A nanobody against a bacterial EthD domain-containing protein

A phenylalanine on a helix marks this site on the target, an EthD domain-containing protein from bacteria. Around it lie nonpolar residues, several acidic ones and a pair of arginines. Every structure and binding effect described here is computed, and none is measured.

Target sequence: MIKMIFCLRRKPGLTREEFQRYWLEEHAPKVRAAVEKIGMVRYVQSHSHDSAMGAAAARARGTADEYDGVMEGWWESEEQARAAFVANGPDAALMLLDDERRFIDLERSTIFMTREHVIF

Starting nanobody: EVQLVESGGGLVQAGGSLRLFCAASGFALSDFIMAWLRQAPGKRREWVALITSDGETNYADSVKDRFTISRDNAKNTVSLQMNSLKPEDTAIYFCARIEFFLLDLWGQGTQVTVSS

Structure prediction before any mutation:
């Protein structure tokens, strides 16, 4: 299993609520419609929310400003992801990217690939 | 500097043929999946053909058996041979470099116009 992590910041001019609503209600259905074409086997949205516990944890560590949410997407392997792309072409990926530009500040967001190590 | 530059577009009559070229600089295109995409007026950009680093090819159904993608490693180019052209093939054609689902480099496009 490999996992994509996409840490998102909202576009200037959106409230966090407006950003998270679009992400869940408009963008997520487009991801669901594309899932077989992009070969993704799991998709999760984690929406940031105000929390005294979170704020205290961040202050204690001096961490950078939080994101508005985190997307996690899984593939079985890089080979499986590549095979889906070769079989289906890039149209689903292009559609998703075009939609992301509507609500995500891409230049202030970050994407990286991970491998999970389950401790518990 | 990493670039893709398309060429070979133009005006052609229906039933005719045209060959597009895409020149890569700053990287070896044989290391990547390379693709041709097109965008017709008022429509979304759509995939046309791809070629993998291993030389495997795939095509959109609308162009299958009419178009052929190929690669020239010595010239660091990918090309698209387009035969039996139809008016609905009229579009701006783009060359793209692809890593997984991420189109991370685009050319500026070349116009193909097919007259009836």
């Amino acid at each position: 299993m490999i996992k994509m992590i996409f840490c998102l910041r909202r576009k200037p001019g959106l409230t966090r609520e407006e950003f998270q609503r679009y992400w869940l209600e408009e963008h997520a259905p487009k991801v669901r419609a594309a899932v077989e074409k992009i070969g993704m086997v799991r998709y999760v949205q984690s929406h940031s929310h105000d929390s005294a516990m979170g704020a205290a944890a961040a202050r204690a560590r001096g961490t950078a400003d939080e994101y508005d949410g985190v997307m996690e997407g899984w593939w079985e392997s890089e080979e499986q992801a590549r095979a889906a792309f070769v079989a289906n072409g890039p149209d689903a990926a292009l559609m998703l990217l075009d939609d992301e530009r509507r609500f995500i500040d891409l230049e202030r967001s970050t994407i990286f690939m991970t491998r999970e190590h389950v401790i518990f | 500097e990493v670039q893709l530059v398309e060429s070979g577009g133009g005006l052609v009559q229906a039933g005719g043929s045209l060959r597009l070229f895409c020149a890569a600089s700053g990287f070896a295109l044989s290391d990547f999946i390379m693709a041709w995409l097109r965008q017709a007026p008022g429509k979304r950009r759509e995939w046309v053909a791809l070629i993998t680093s291993d030389g495997e090819t795939n095509y959109a159904d609308s162009v299958k058996d009419r178009f052929t993608i190929s690669r020239d490693n010595a010239k660091n180019t990918v090309s698209l041979q387009m035969n039996s052209l139809k008016p609905e093939d009229t579009a701006i054609y783009f060359c793209a470099r692809i890593e997984f689902f991420l189109l991370d480099l685009w050319g500026q496009g070349t116009q193909v116009t097919v007259s009836s």

Numbering runs sequentially along each chain, without an antibody scheme. The target's phenylalanine is Phe85, initially met by Ile98 and Phe101 of the binder's CDR3 loop. All edits are in the binder, and each mutant is compared with the parent sequence, the best design so far.

Q: Is Asp54→Glu/Ile98→Asn expected to improve, impair or maintain binding?

A: It likely improves binding, and both edits enter the parent sequence. In CDR2, Asp54 has no lasting contact, whereas the longer Glu forms a salt bridge with target Arg82. Asn98 lies against target Phe85 as Ile did. The binder's Leu50 and Leu103 also reach Phe85, and its Arg44 pairs with target Asp98. The new charge pairs may help, but neither edit is tested alone.

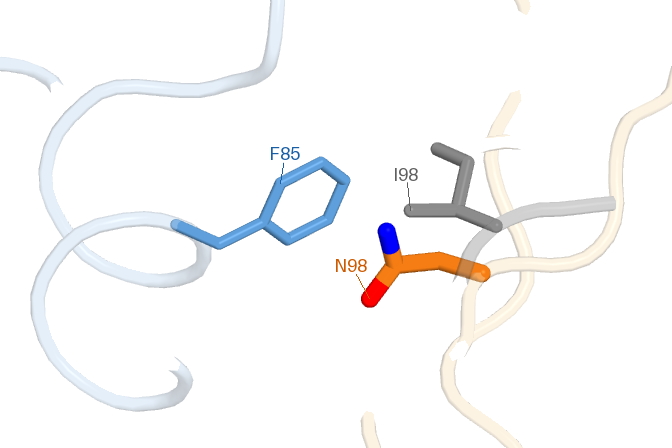
Ile98→Asn beside target Phe85, with the old side chain gray, the new one orange and target residues blue. Only one of the repeated predictions is pictured each time, with dashes for its possible hydrogen bonds; some don't hold up in repeat predictions, and the text doesn't count them.

Q: How would you label Leu50→Gln/Glu54→Thr/Asn98→Leu/Phe100→Leu: predicted gain, loss or neutral?

A: A large predicted loss. The mutant cannot be placed reliably on the target, so its contacts are unknown. It alters Leu50, which covers target Phe85 and Val86, and Phe100, which rests on target Glu78. It also removes the charge that pairs with Arg82. Any of the edits could contribute.

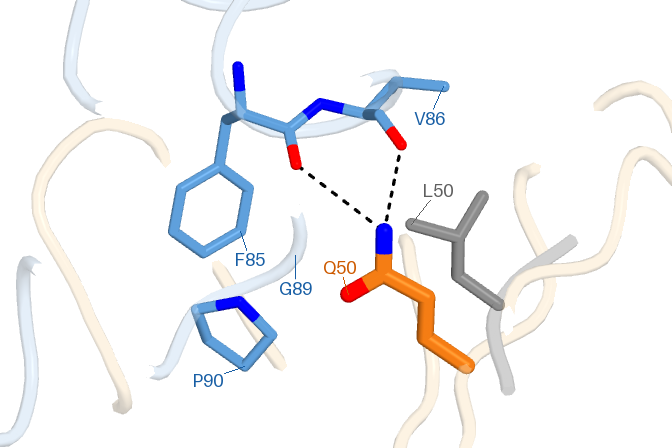
Leu50→Gln with target Phe85, Val86, Gly89 and Pro90.

Q: Could you tell me whether Phe101→Trp improves predicted affinity?

A: No, predicted affinity is about steady, so Phe stays. Both rings touch target Met4, Trp75 and Phe85, and Trp gives up Ala81. Extra aromatic surface seems to buy nothing here.

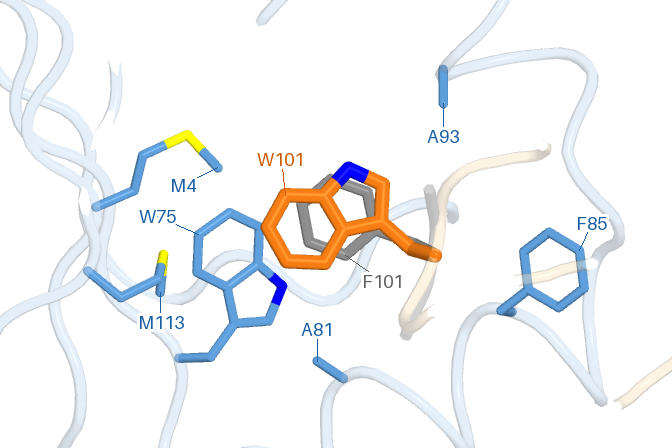
Phe101→Trp among target Met4, Trp75, Ala81 and Phe85.

Q: Any predicted binding penalty from Leu102→Phe?

A: None; it is a predicted bonus, and Phe102 is carried forward. Leu at this CDR3 position makes no consistent contact, while Phe reaches Met4 on a target strand. The longer ring probably helps by covering that nonpolar side chain.

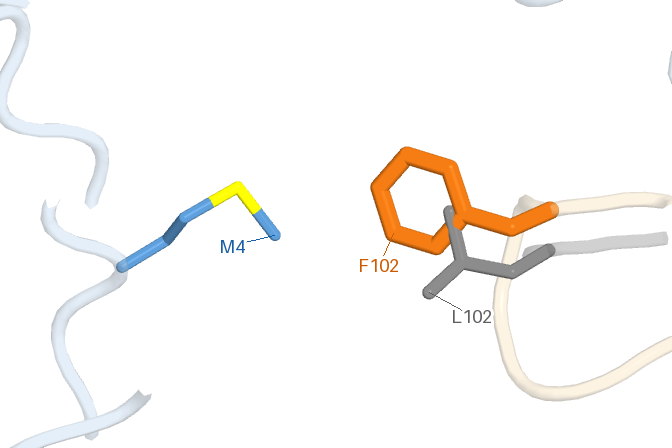
Leu102→Phe next to target Met4.

Q: Say we engineer Leu50→Ile into CDR2. Gain, loss or no real change in modelled binding?

A: A modelled loss, so Leu stays. Both side chains touch target Phe85 and Val86, so the contacts alone do not explain it. Ile branches closer to the backbone and may fit less comfortably.

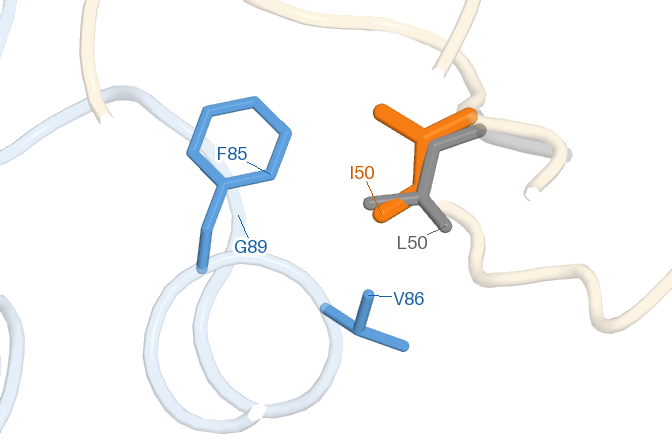
Leu50→Ile beside target Phe85, Val86 and Gly89.

Q: Would you estimate that Leu50→Tyr/Ser53→Trp/Glu54→Met/Phe101→Asp improves, impairs or maintains binding?

A: It likely impairs binding severely. Tyr50 adds hydrogen bonds to the target backbone at Phe85 and Val86. However, Trp53 only leans on target Arg82 where Ser made a hydrogen bond, and Met54 loses the salt bridge. Phe101, which in the current parent sequence meets target Ile38, Phe85 and Ala93, becomes a charged residue touching only Ile38. Lost polar partners and a charge on nonpolar surface plausibly outweigh the additions.

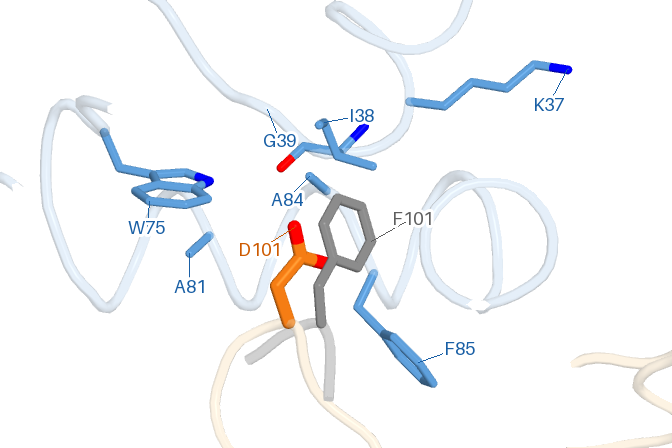
Phe101→Asp with target Lys37, Ile38, Trp75, Ala81 and Phe85.

Q: Is Glu54→Lys/Asn98→Met/Phe100→Trp/Leu103→Glu a predicted gain, a loss or neutral?

A: A predicted loss. Trp100 moves from target Glu78 to Met4, Trp75, Ala81 and Arg82, and Met98 stays on Phe85. But Lys54 cannot pair with the positive Arg82, and Glu103 abandons the nonpolar Phe85, Pro90 and Leu94 patch that Leu covered. The binder's Phe102 also trades Met4 for Leu94. Mismatched charges are a plausible cause.

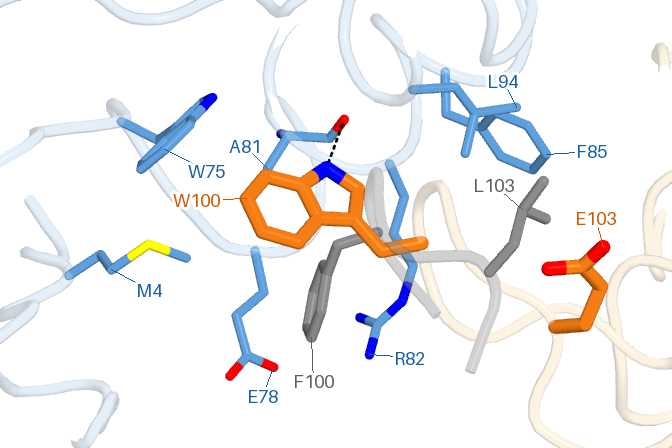
Phe100→Trp/Leu103→Glu with target Met4, Trp75, Glu78, Ala81, Arg82, Phe85 and Leu94.

Q: I'd be obliged to know: does Asn58→Tyr improve predicted affinity?

A: No, predicted affinity drops sharply, and no trustworthy bound arrangement emerges. Asn58 in CDR2 hydrogen-bonds to the target backbone at Val86 and Ala87. A bulky ring probably cannot take the small amide's place.

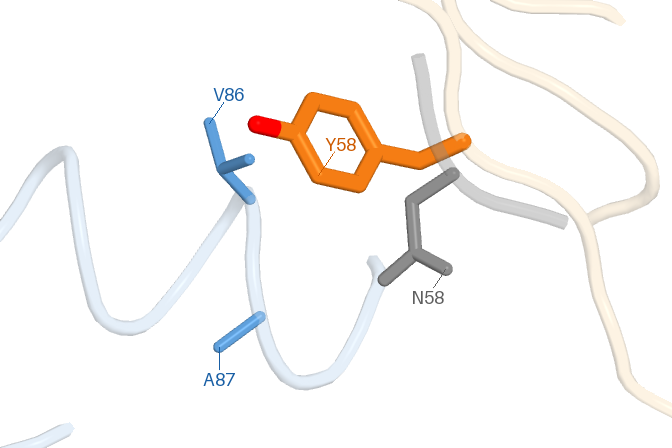
Asn58→Tyr near target Val86 and Ala87.

Q: Does Asn58→Gln carry any predicted binding penalty?

A: Yes, a predicted penalty, so Asn stays. Gln rests against target Val86 without the backbone hydrogen bonds. It has the same amide on a longer stalk, which suggests that reach matters as well as chemistry.

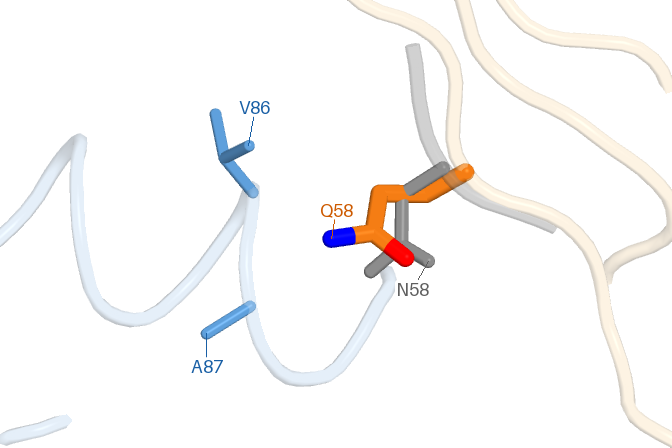
Asn58→Gln near target Val86 and Ala87.

Q: Say we engineer Asn98→Phe. Gain, loss or no real change in computed binding?

A: No real computed change, and the edit is not kept. The ring extends from target Phe85 to Pro90 and Leu94, and framework Leu37 also reaches Leu94. Meanwhile the binder's Leu50 loses Phe85, its Leu103 loses Pro90, and its Arg45 nears the like-charged target Arg101. Gains and losses may cancel.

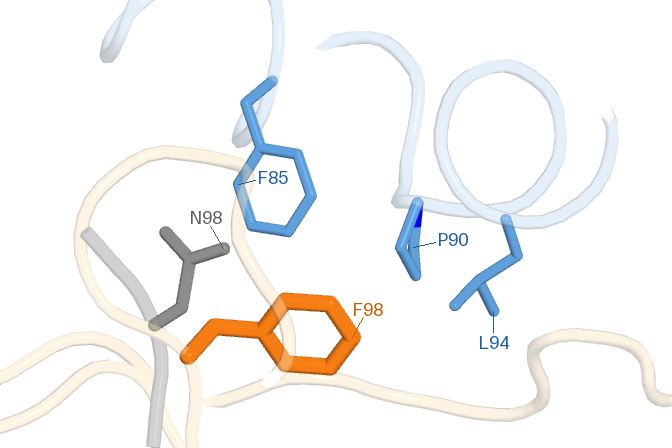
Asn98→Phe with target Phe85, Pro90 and Leu94.

Q: What is your estimate for Phe101→Ala: improved, impaired or maintained binding?

A: Likely much improved, and Ala101 joins the parent sequence. The ring's contacts with target Ile38, Phe85 and Ala93 give way to a methyl group against Ala81. The contacts do not account for such a gain. Since Trp earlier did no better than Phe, a ring here may hinder the loop from settling.

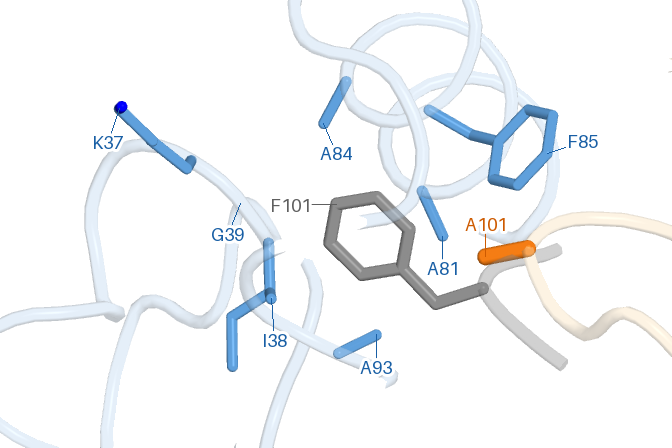
Phe101→Ala with target Ile38, Ala81, Phe85 and Ala93.

Q: Which label suits Leu103→Tyr: predicted gain, loss or neutral?

A: A large predicted loss, so Leu stays. Tyr touches the same target Phe85, Pro90 and Leu94, while the binder's Ala101 shifts from Ala81 to Phe85. These small changes leave the drop unexplained, though the ring may fit poorly among its present neighbors.

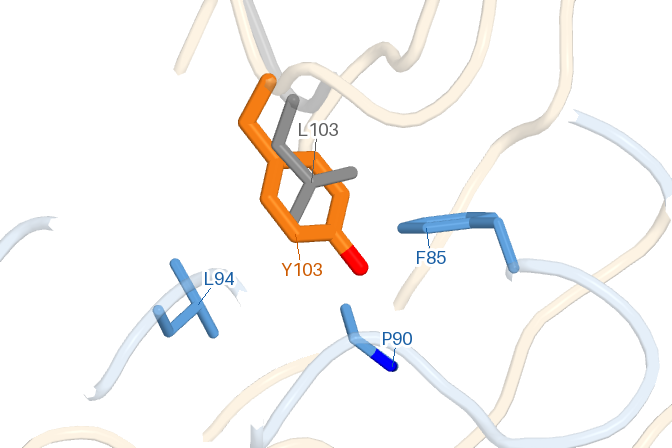
Leu103→Tyr against target Phe85, Pro90 and Leu94.

Q: Would you tell me whether Leu50→Met/Glu56→Leu/Asn98→Leu/Phe100→Asn improves predicted affinity?

A: No, predicted affinity falls steeply. Met50 and Leu98 keep their predecessors' contacts, position 56 only grazes target Val86 either way, and framework Leu37 gains Leu94. The clearest loss is at position 100, where Asn hardly reaches the target Glu78 that Phe covered, but that edit is not isolated.

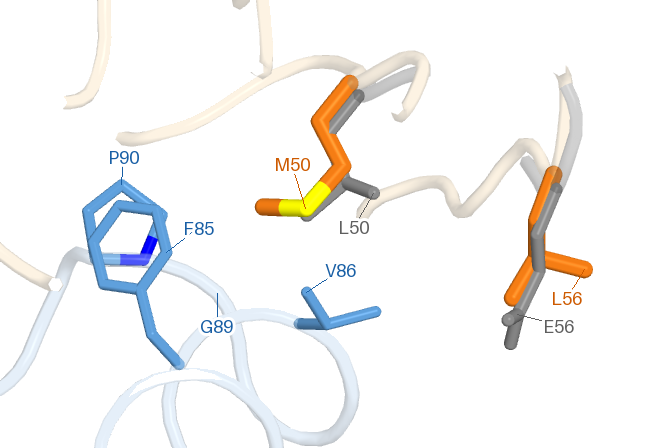
Leu50→Met/Glu56→Leu with target Phe85, Val86, Gly89 and Pro90.

Q: Any predicted penalty from Ala28→Thr/Asn98→Phe/Ala101→Thr/Leu103→Phe?

A: Yes, predicted binding weakens. Position 28 in CDR1 remains out of steady contact. Phe98 adds target Pro90, and Thr101 moves from Ala81 to Phe85, but Phe103 merely brushes Leu94 in the patch Leu had covered. The binder's Arg44 loses its salt bridge, and Leu50 leaves Phe85. The enlarged CDR3 side chains may be competing for space.

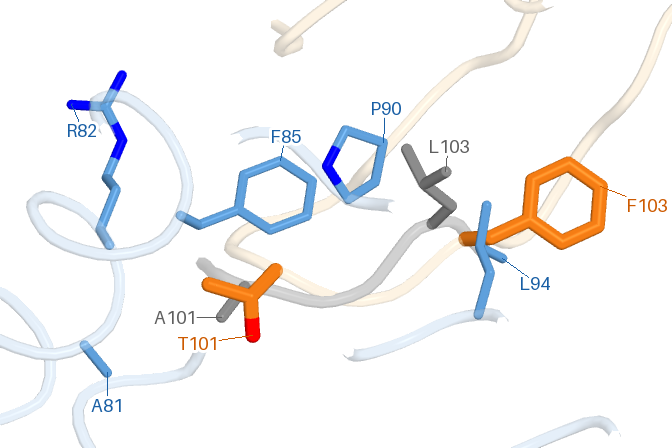
Ala101→Thr/Leu103→Phe with target Ala81, Arg82, Phe85, Pro90 and Leu94.

Q: Say we engineer Asn58→Asp. Gain, loss or no real change in modelled binding?

A: A large modelled loss. Asp is about the size of Asn, but its side chain cannot donate hydrogen bonds, and those to target Val86 and Ala87 vanish. The binder's Leu50 also loses Phe85 and Val86, and Arg44 loses target Asp98. In this parent sequence, the amide seems to hold CDR2 in place.

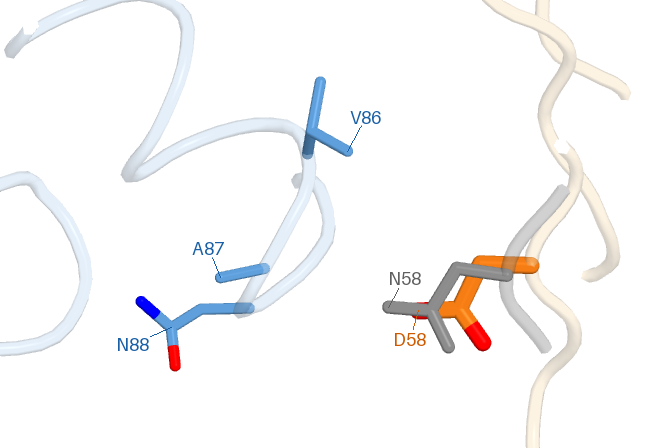
Asn58→Asp near target Val86, Ala87 and Asn88.

Q: Is Ile33→Asp/Asn58→Asp/Asn98→Ile/Leu103→Tyr expected to improve, impair or maintain binding?

A: It likely improves binding, and all four edits are kept. In CDR1, Asp33 exchanges Ile's packing on target Arg82 and Phe85 for a salt bridge with Arg82, while Ser53 loses its hydrogen bond there. Asp58 only skims Val86 and Ala87, and Ile98 stays on Phe85. Tyr103 retains Leu's contacts, adds Ala93 and hydrogen-bonds to the Pro90 backbone. Framework Leu37 and Arg45 reach target Leu94, and Arg44 switches from target Asp98 to Asp91.

Asp58 and Tyr103 each fared very poorly alone. A shifted fit may accommodate them here, but no single edit can take the credit.

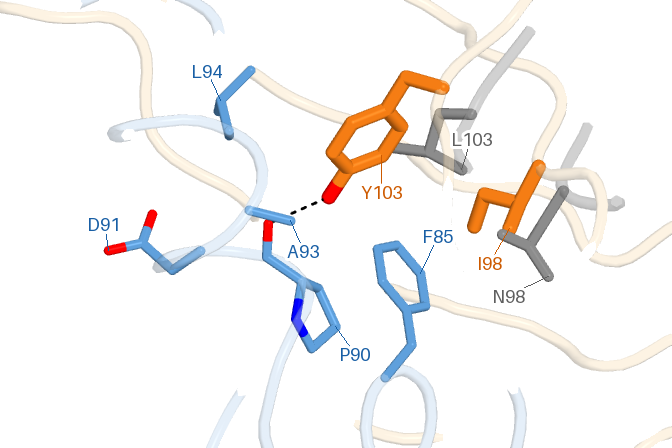
Asn98→Ile/Leu103→Tyr with target Phe85, Pro90, Asp91, Ala93 and Leu94.

That mutant is the best overall, predicted to bind far better than the start and with a confidently modelled interface. Position 98 is back to Ile, so the net edits are Ile33→Asp/Asp54→Glu/Asn58→Asp/Phe101→Ala/Leu102→Phe/Leu103→Tyr.

Final nanobody: EVQLVESGGGLVQAGGSLRLFCAASGFALSDFDMAWLRQAPGKRREWVALITSEGETDYADSVKDRFTISRDNAKNTVSLQMNSLKPEDTAIYFCARIEFAFYDLWGQGTQVTVSS

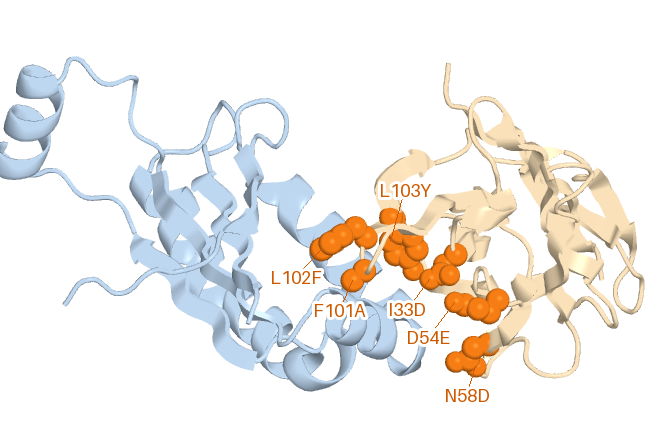
The final complex, with the target pale blue, the binder pale orange and side chains that differ from the start as orange spheres.

The predictions favor nonpolar cover over target Phe85, Val86, Pro90 and Leu94, supplied by the binder's Leu50, Ile98 and Tyr103 and by framework Leu37, Trp47 and Trp106. In CDR3, the clearest preferences are a small Ala at 101 and a Phe at 102 that reaches target Met4. Position 98 is more tolerant, and every improved design keeps Phe100 against target Glu78. The best design also matches charges, with Asp33 and Glu54 facing target Arg82, and Arg44 and Arg45 facing target Asp91 and Asp98.

The predictions discourage bulk at 101, replacing Leu50, and longer side chains at 58. More tentatively, they disfavor removing the acid at 54 or putting charge on the nonpolar patch. Asn58 and Leu103 are the safer choices on their own, since Asp58 and Tyr103 are favored only in the combination that includes Asp33 and Ile98.